Designing a minibinder against regulatory protein GemA

The binder covered a mostly helical surface in the N-terminal half of GemA, where a hydrophobic patch is bordered by polar and positively charged side chains. The starting design was a 76-residue minibinder that laid two helices across it. All structures and binding outcomes described here came from computer prediction, not from measurement.

Target sequence: MSRLLNKKANLIRLIHIAKQQVGMSEGEYRTLLATVSRGKTSSKDLTAEQLETVLRHMKAQGFEVSQSPSRAEEWQGFATQYDKLRDLWKKLYAEGKVRHNTDHALHSFCAKHGGETWRENGNIQSRLIERLKNWLSRD

Starting binder sequence: SEAEEERDERRLRAMLRELFDLIDQYMEVFRKAKAESDDEKFRELERKLDELDDQIEKLSREISEFREMIEEKRAQ

Binder helix 1 set F20, I23, Y26 and M27 against a patch that included target L11, L14, A18, V22, L55 and M58. Helix 2 made mostly polar contacts with target R13, Q20 and Q21. Each variant was compared with its parent, the best design up to that point. All replacements were in the binder.

The first variant, R17V with I56L, was predicted to bind about as tightly as the starting design. R17 had only grazed target S66 and Q67, whereas valine packed against W75. In helix 2, leucine gave up the contact of I56 with target I17 and just brushed L14. The gain and loss may have cancelled, and neither replacement was kept.

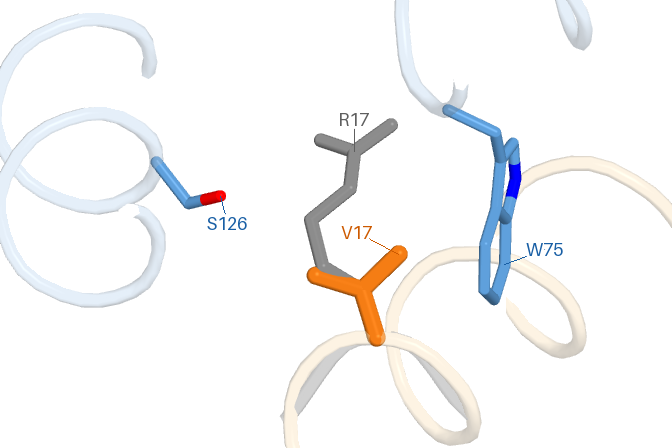
R17V with target W75 and S126; in the close-ups, the old side chain is gray, the new one orange and target residues blue. Each close-up shows one of several predicted models, with close polar atoms joined by dashes; a bond that most other predictions lack is treated as absent in the text.

L16N with F20Y was predicted to bind far more weakly. L16 had rested on target Q21, and F20 had sat among A18, V22, M58 and K59. No reliable pose emerged, so the new contacts were unknown. Both replacements added polarity, and a tyrosine hydroxyl may fit poorly in such a hydrophobic site.

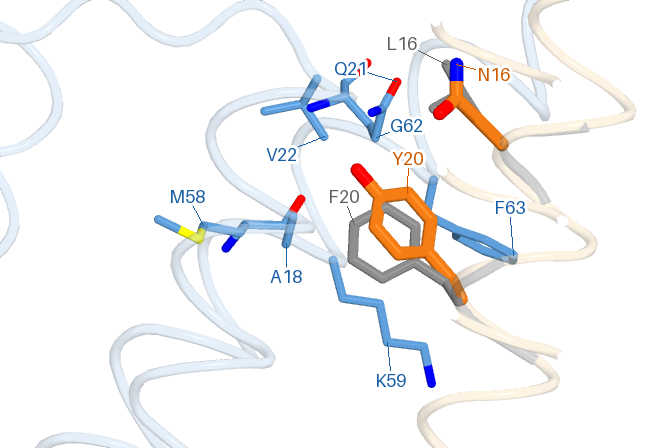
F20Y and L16N overlaid near target A18, Q21, V22, M58 and K59.

For I23V with I63H, predicted binding was much weaker. In the parent, I23 lay against target L14 and L55, and I63 against Q21. The variant could not be placed with confidence. A shorter valine could have left a gap, or histidine could have fitted badly beside Q21.

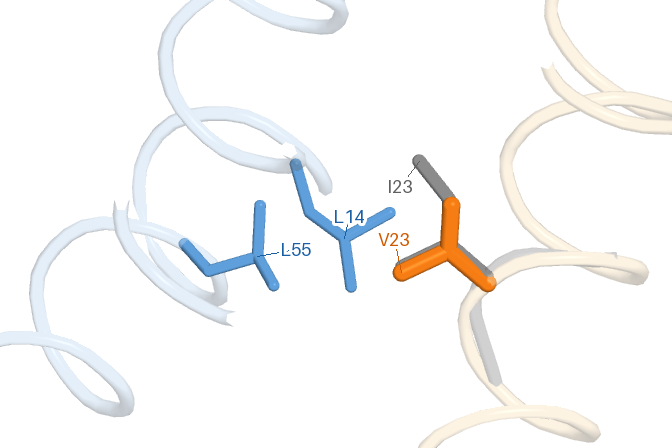
I23V overlaid near target L14 and L55.

Y26H and R67D together were also predicted to bind far more weakly, with no dependable pose. Y26 had covered target N10 and L14, while R67 had hydrogen-bonded to the Q21 backbone. Histidine offers less hydrophobic surface, and aspartate cannot donate a hydrogen bond to a backbone carbonyl, so either might have been responsible.

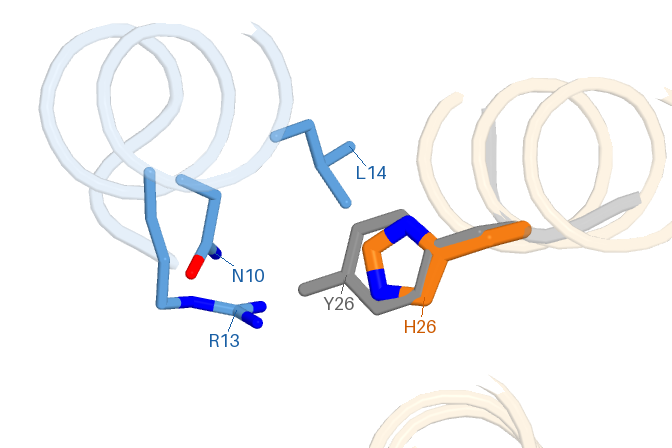
Y26H overlaid near target N10, R13 and L14.

The variant carrying F20L and R67Y was predicted to bind much more weakly, and its placement was uncertain. Leucine preserved the hydrophobic character of F20 but not its broad ring, and tyrosine lacked the charge and flexibility that R67 had brought to target Q21. The parent remained the starting design.

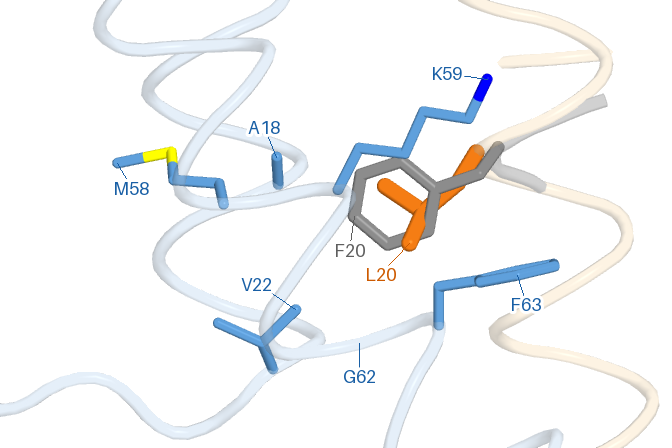
F20L overlaid near target A18, V22, M58 and K59.

Combining E6R, E36A, D53M and S60D gave a variant predicted to bind more tightly. In helix 2, M53 exchanged the salt bridge between D53 and target R13 for packing on N10 and L14, plausibly extending the hydrophobic interface. D60 retained a hydrogen bond to target Q21 and added packing on I17. Loop residue A36 formed a backbone hydrogen bond with target R3, while position 6 had no steady contact before or after.

The binder also shifted. Its Y26 and F30 reached target L11, and F30 traded L5 for A48, while binder I56 left target I17. No single replacement could be credited, and all four passed into the new parent.

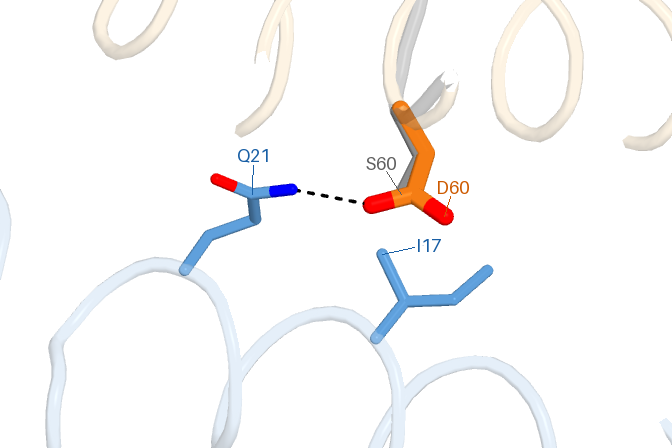
S60D with target I17 and Q21.

D8T with L16F left predicted binding essentially unchanged. Position 8 had no lasting contact either way. F16 kept the leucine's contact with target Q21 and added V22 and G62, and in the shifted pose binder R13 hydrogen-bonded to the target S66 backbone. These extra contacts brought no evident benefit, and the parent was retained.

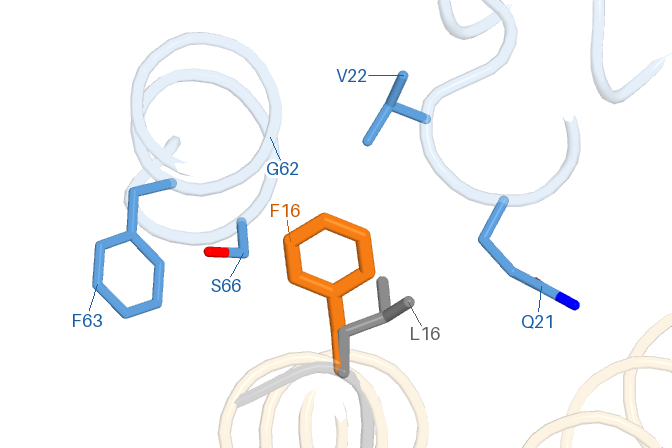
L16F with target Q21, V22, G62, F63 and S66.

With K34E and R67K, the binder was predicted to bind more tightly. Near the end of helix 1, K34 had touched target L4 and paired with E49. Glutamate instead packed on target K7 and formed a salt bridge with it, a charge that may better suit GemA's basic N-terminal stretch. K67 preserved the arginine's hydrogen bonds to target Q21. As the pose moved, binder F20 gained target F63, and the recent contacts with L11 and A48 disappeared. This variant became the parent.

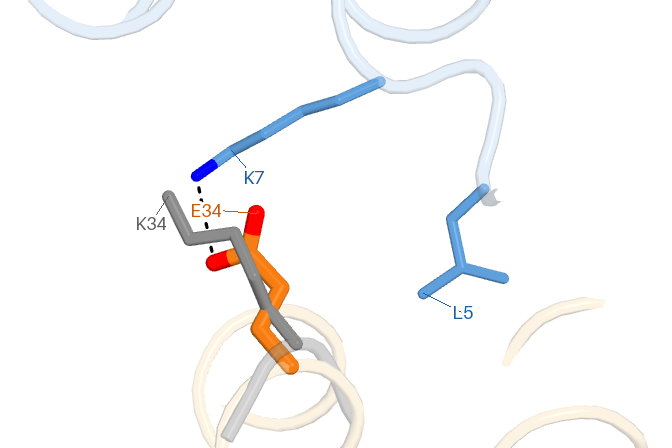
K34E with target L5 and K7.

E2R, R6E, F20V and F42Y together were predicted to bind far more weakly. Of the five target residues that F20 had touched, valine reached only K59. Y42 added target K7 to its contact with R3, and positions 2 and 6 made no steady contacts. The binder shifted, and its E34 lost the K7 salt bridge and approached the like-charged target E52. Loss of the ring at position 20 was a likely cause, though it was not tested alone.

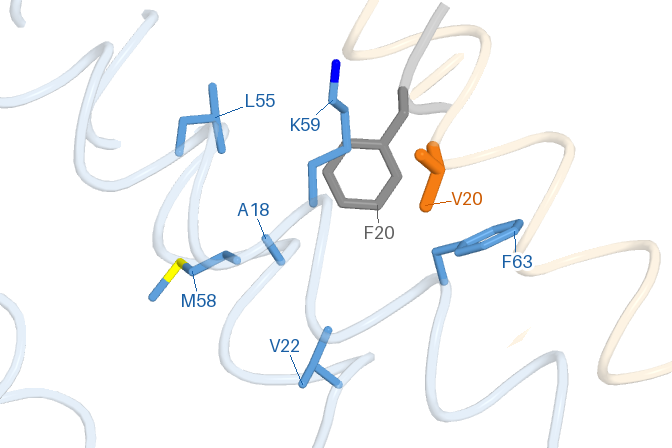
F20V with target A18, V22, L55, M58, K59 and F63.

E5L with L16E was predicted to bind more weakly. Position 5 stayed clear of the target, but E16 hardly reached target Q21, where leucine had packed, and the pose moved. This suggested that position 16 preferred a nonpolar side chain.

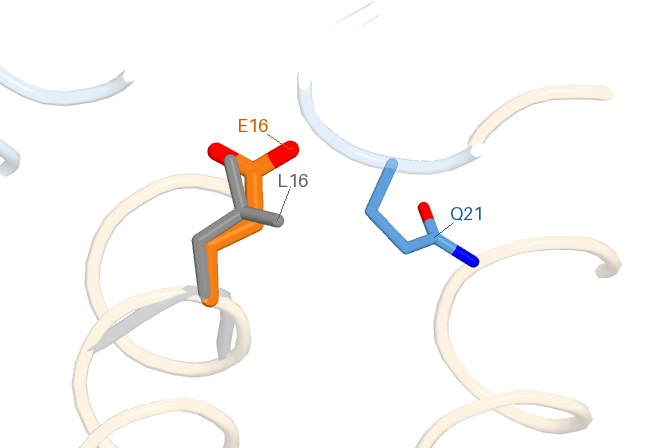
L16E with target Q21.

The pair F42Y and E57Q made little difference to predicted binding. Tyrosine kept the packing on target R3 and added a hydrogen bond to it, although binder A36 lost its own bond to R3. Q57 gave up the salt bridge with target R13 and only skimmed R13 and I17. That salt bridge thus appeared dispensable in this combination, and the parent stood.

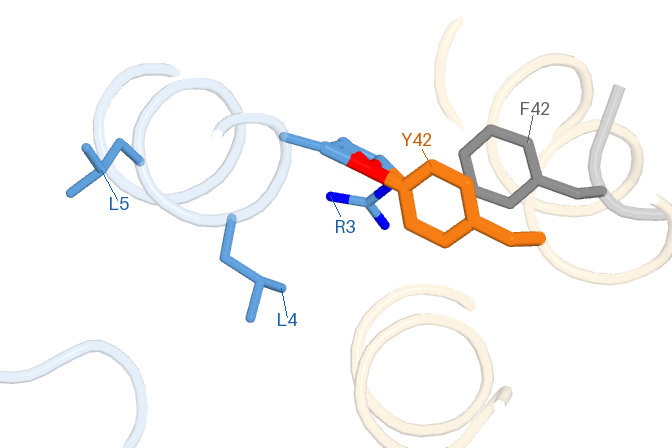
F42Y with target R3, L4 and L5.

D38G with D60W was predicted to bind much more weakly. Loop residue D38 had only just touched target R3, and glycine lost that contact. W60 packed on target I17, Q20 and Q21 and hydrogen-bonded to Q20, but the bonds from D60 to Q21 vanished and the binder moved. The bulky ring may have disrupted this polar site, and glycine may have loosened the loop.

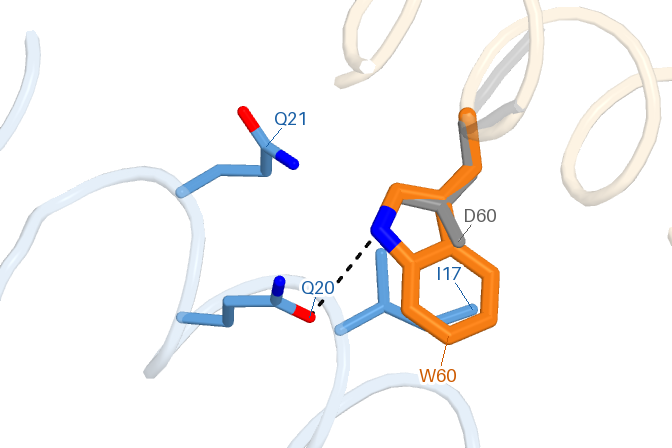
D60W with target I17, Q20 and Q21.

A variant with F20D, F30K, E57L and K67E was predicted to bind far more weakly and yielded no trustworthy pose. It put a charge where F20 had met the hydrophobic patch, and a lysine where F30 had leaned on target K7. It also removed the partner of target R13 and the lysine that bonded to Q21. Any of these could have contributed.

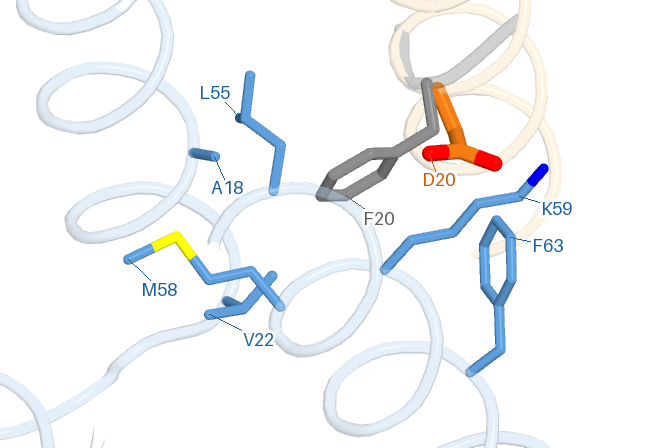
F20D overlaid near target A18, V22, L55, M58, K59 and F63.

Predicted binding stayed about level with E2T, R13Y, D60N and E71L, which were not carried forward. Binder Y13 packed on target F63 in place of the arginine's contacts with S66 and Q67. N60 kept the contacts with target I17 and Q21 and added a hydrogen bond to Q20, suggesting that position 60 needed a compact polar group more than a charge. Positions 2 and 71 remained off the interface.

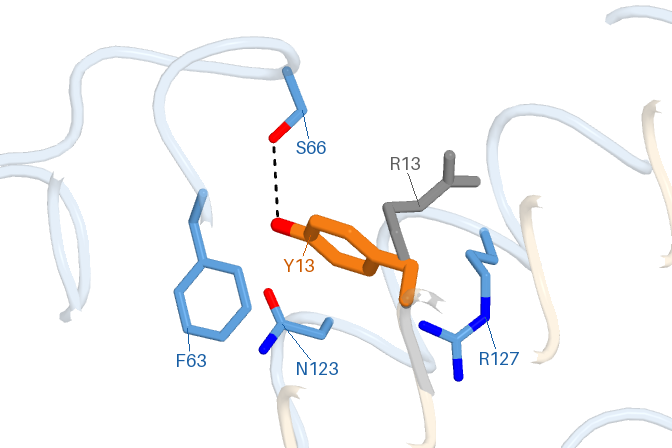
R13Y with target F63, S66, N123 and R127.

M53A with E57R was predicted to bind more weakly. M53 had spanned target N10, R13 and L14, and E57 had paired with R13. Neither new residue held a contact, and the pose shifted. Since E57Q had been tolerated, the lost methionine packing or a positive charge near target R13 seemed a likelier cause than the missing salt bridge.

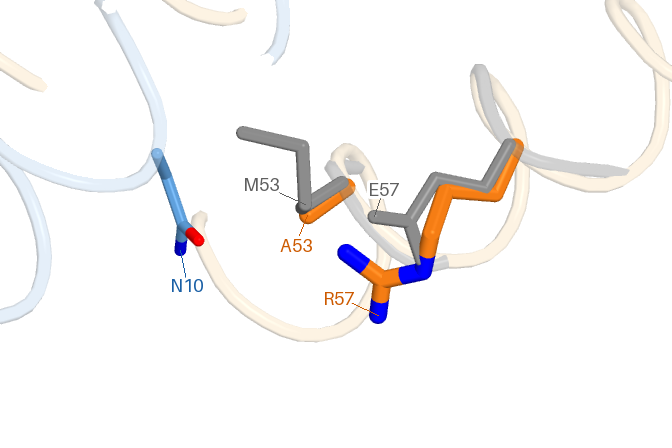
M53A and E57R with target N10.

E5D, E9M, A36G and E71D produced no clear change in predicted binding. Positions 5 and 71 still had no steady contact, and M9 made only glancing ones with target A72 and W75. G36 lost the backbone bond to target R3, and binder F20 slipped off F63. These contacts were probably peripheral, and the parent was kept.

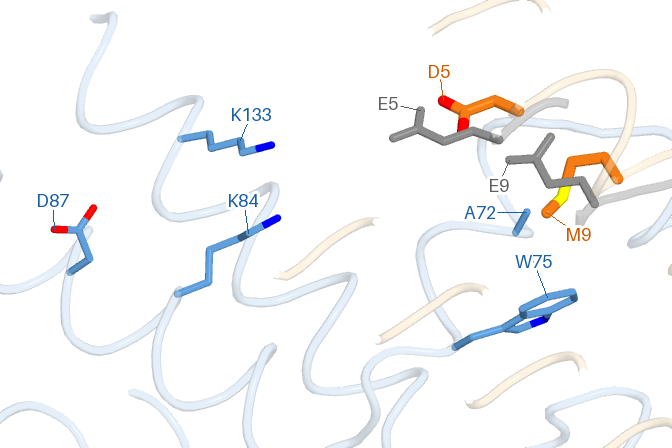
E9M and E5D with target A72, W75, K84, D87 and K133.

F30S with E46Q was predicted to bind more tightly. F30 had packed on target K7, whereas serine only brushed L4 and K7, and position 46 made no steady contact in either form. These contacts did not explain the gain, although the pose shifted and removing the ring may have let the helices settle differently.

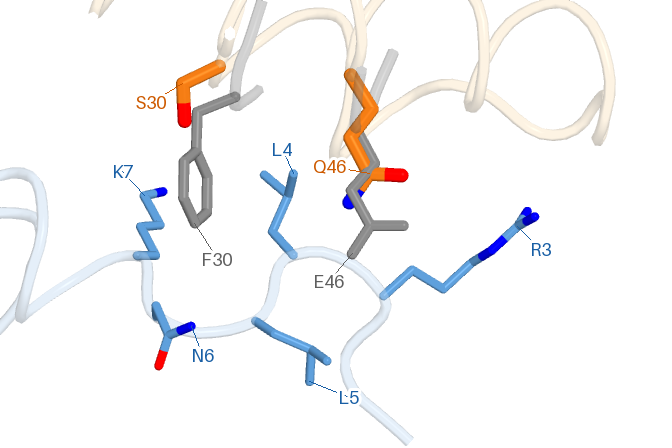
F30S and E46Q with target R3, L4, L5, N6 and K7.

This last variant was the best overall, with a confidently modelled interface, and was predicted to bind far more tightly than the starting design. It carried E6R, F30S, K34E, E36A, E46Q, D53M, S60D and R67K.

Final binder sequence: SEAEERRDERRLRAMLRELFDLIDQYMEVSRKAEAASDDEKFRELQRKLDELMDQIEKLDREISEFKEMIEEKRAQ

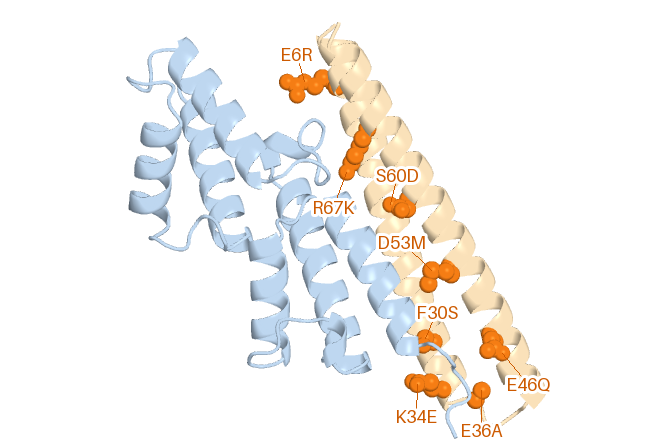
The final complex, with the target pale blue, the binder pale orange and side chains that differ from the start shown as orange spheres.

The predictions favored a hydrophobic center, with binder F20 against target A18, V22, M58 and K59, and binder I23, Y26, M27 and M53 covering target L14, L55 and their neighbors. Around target Q21, they favored a nonpolar residue at binder position 16, a compact hydrogen-bonding one at 60, and lysine or arginine at 67. At the rim, acidic binder residues 24, 34, 39 and 57 met target K59, K7, R3 and R13, respectively, while a small serine served at position 30.

Because replacements always came in groups, the preferences at single positions remain inferences. The clearest thing to avoid was replacing F20, since every variant that did so was predicted to bind far more weakly. The predictions also disfavored variants with smaller side chains at 23, 26 or 53, polar ones at 16, tryptophan at 60 or an acid at 67.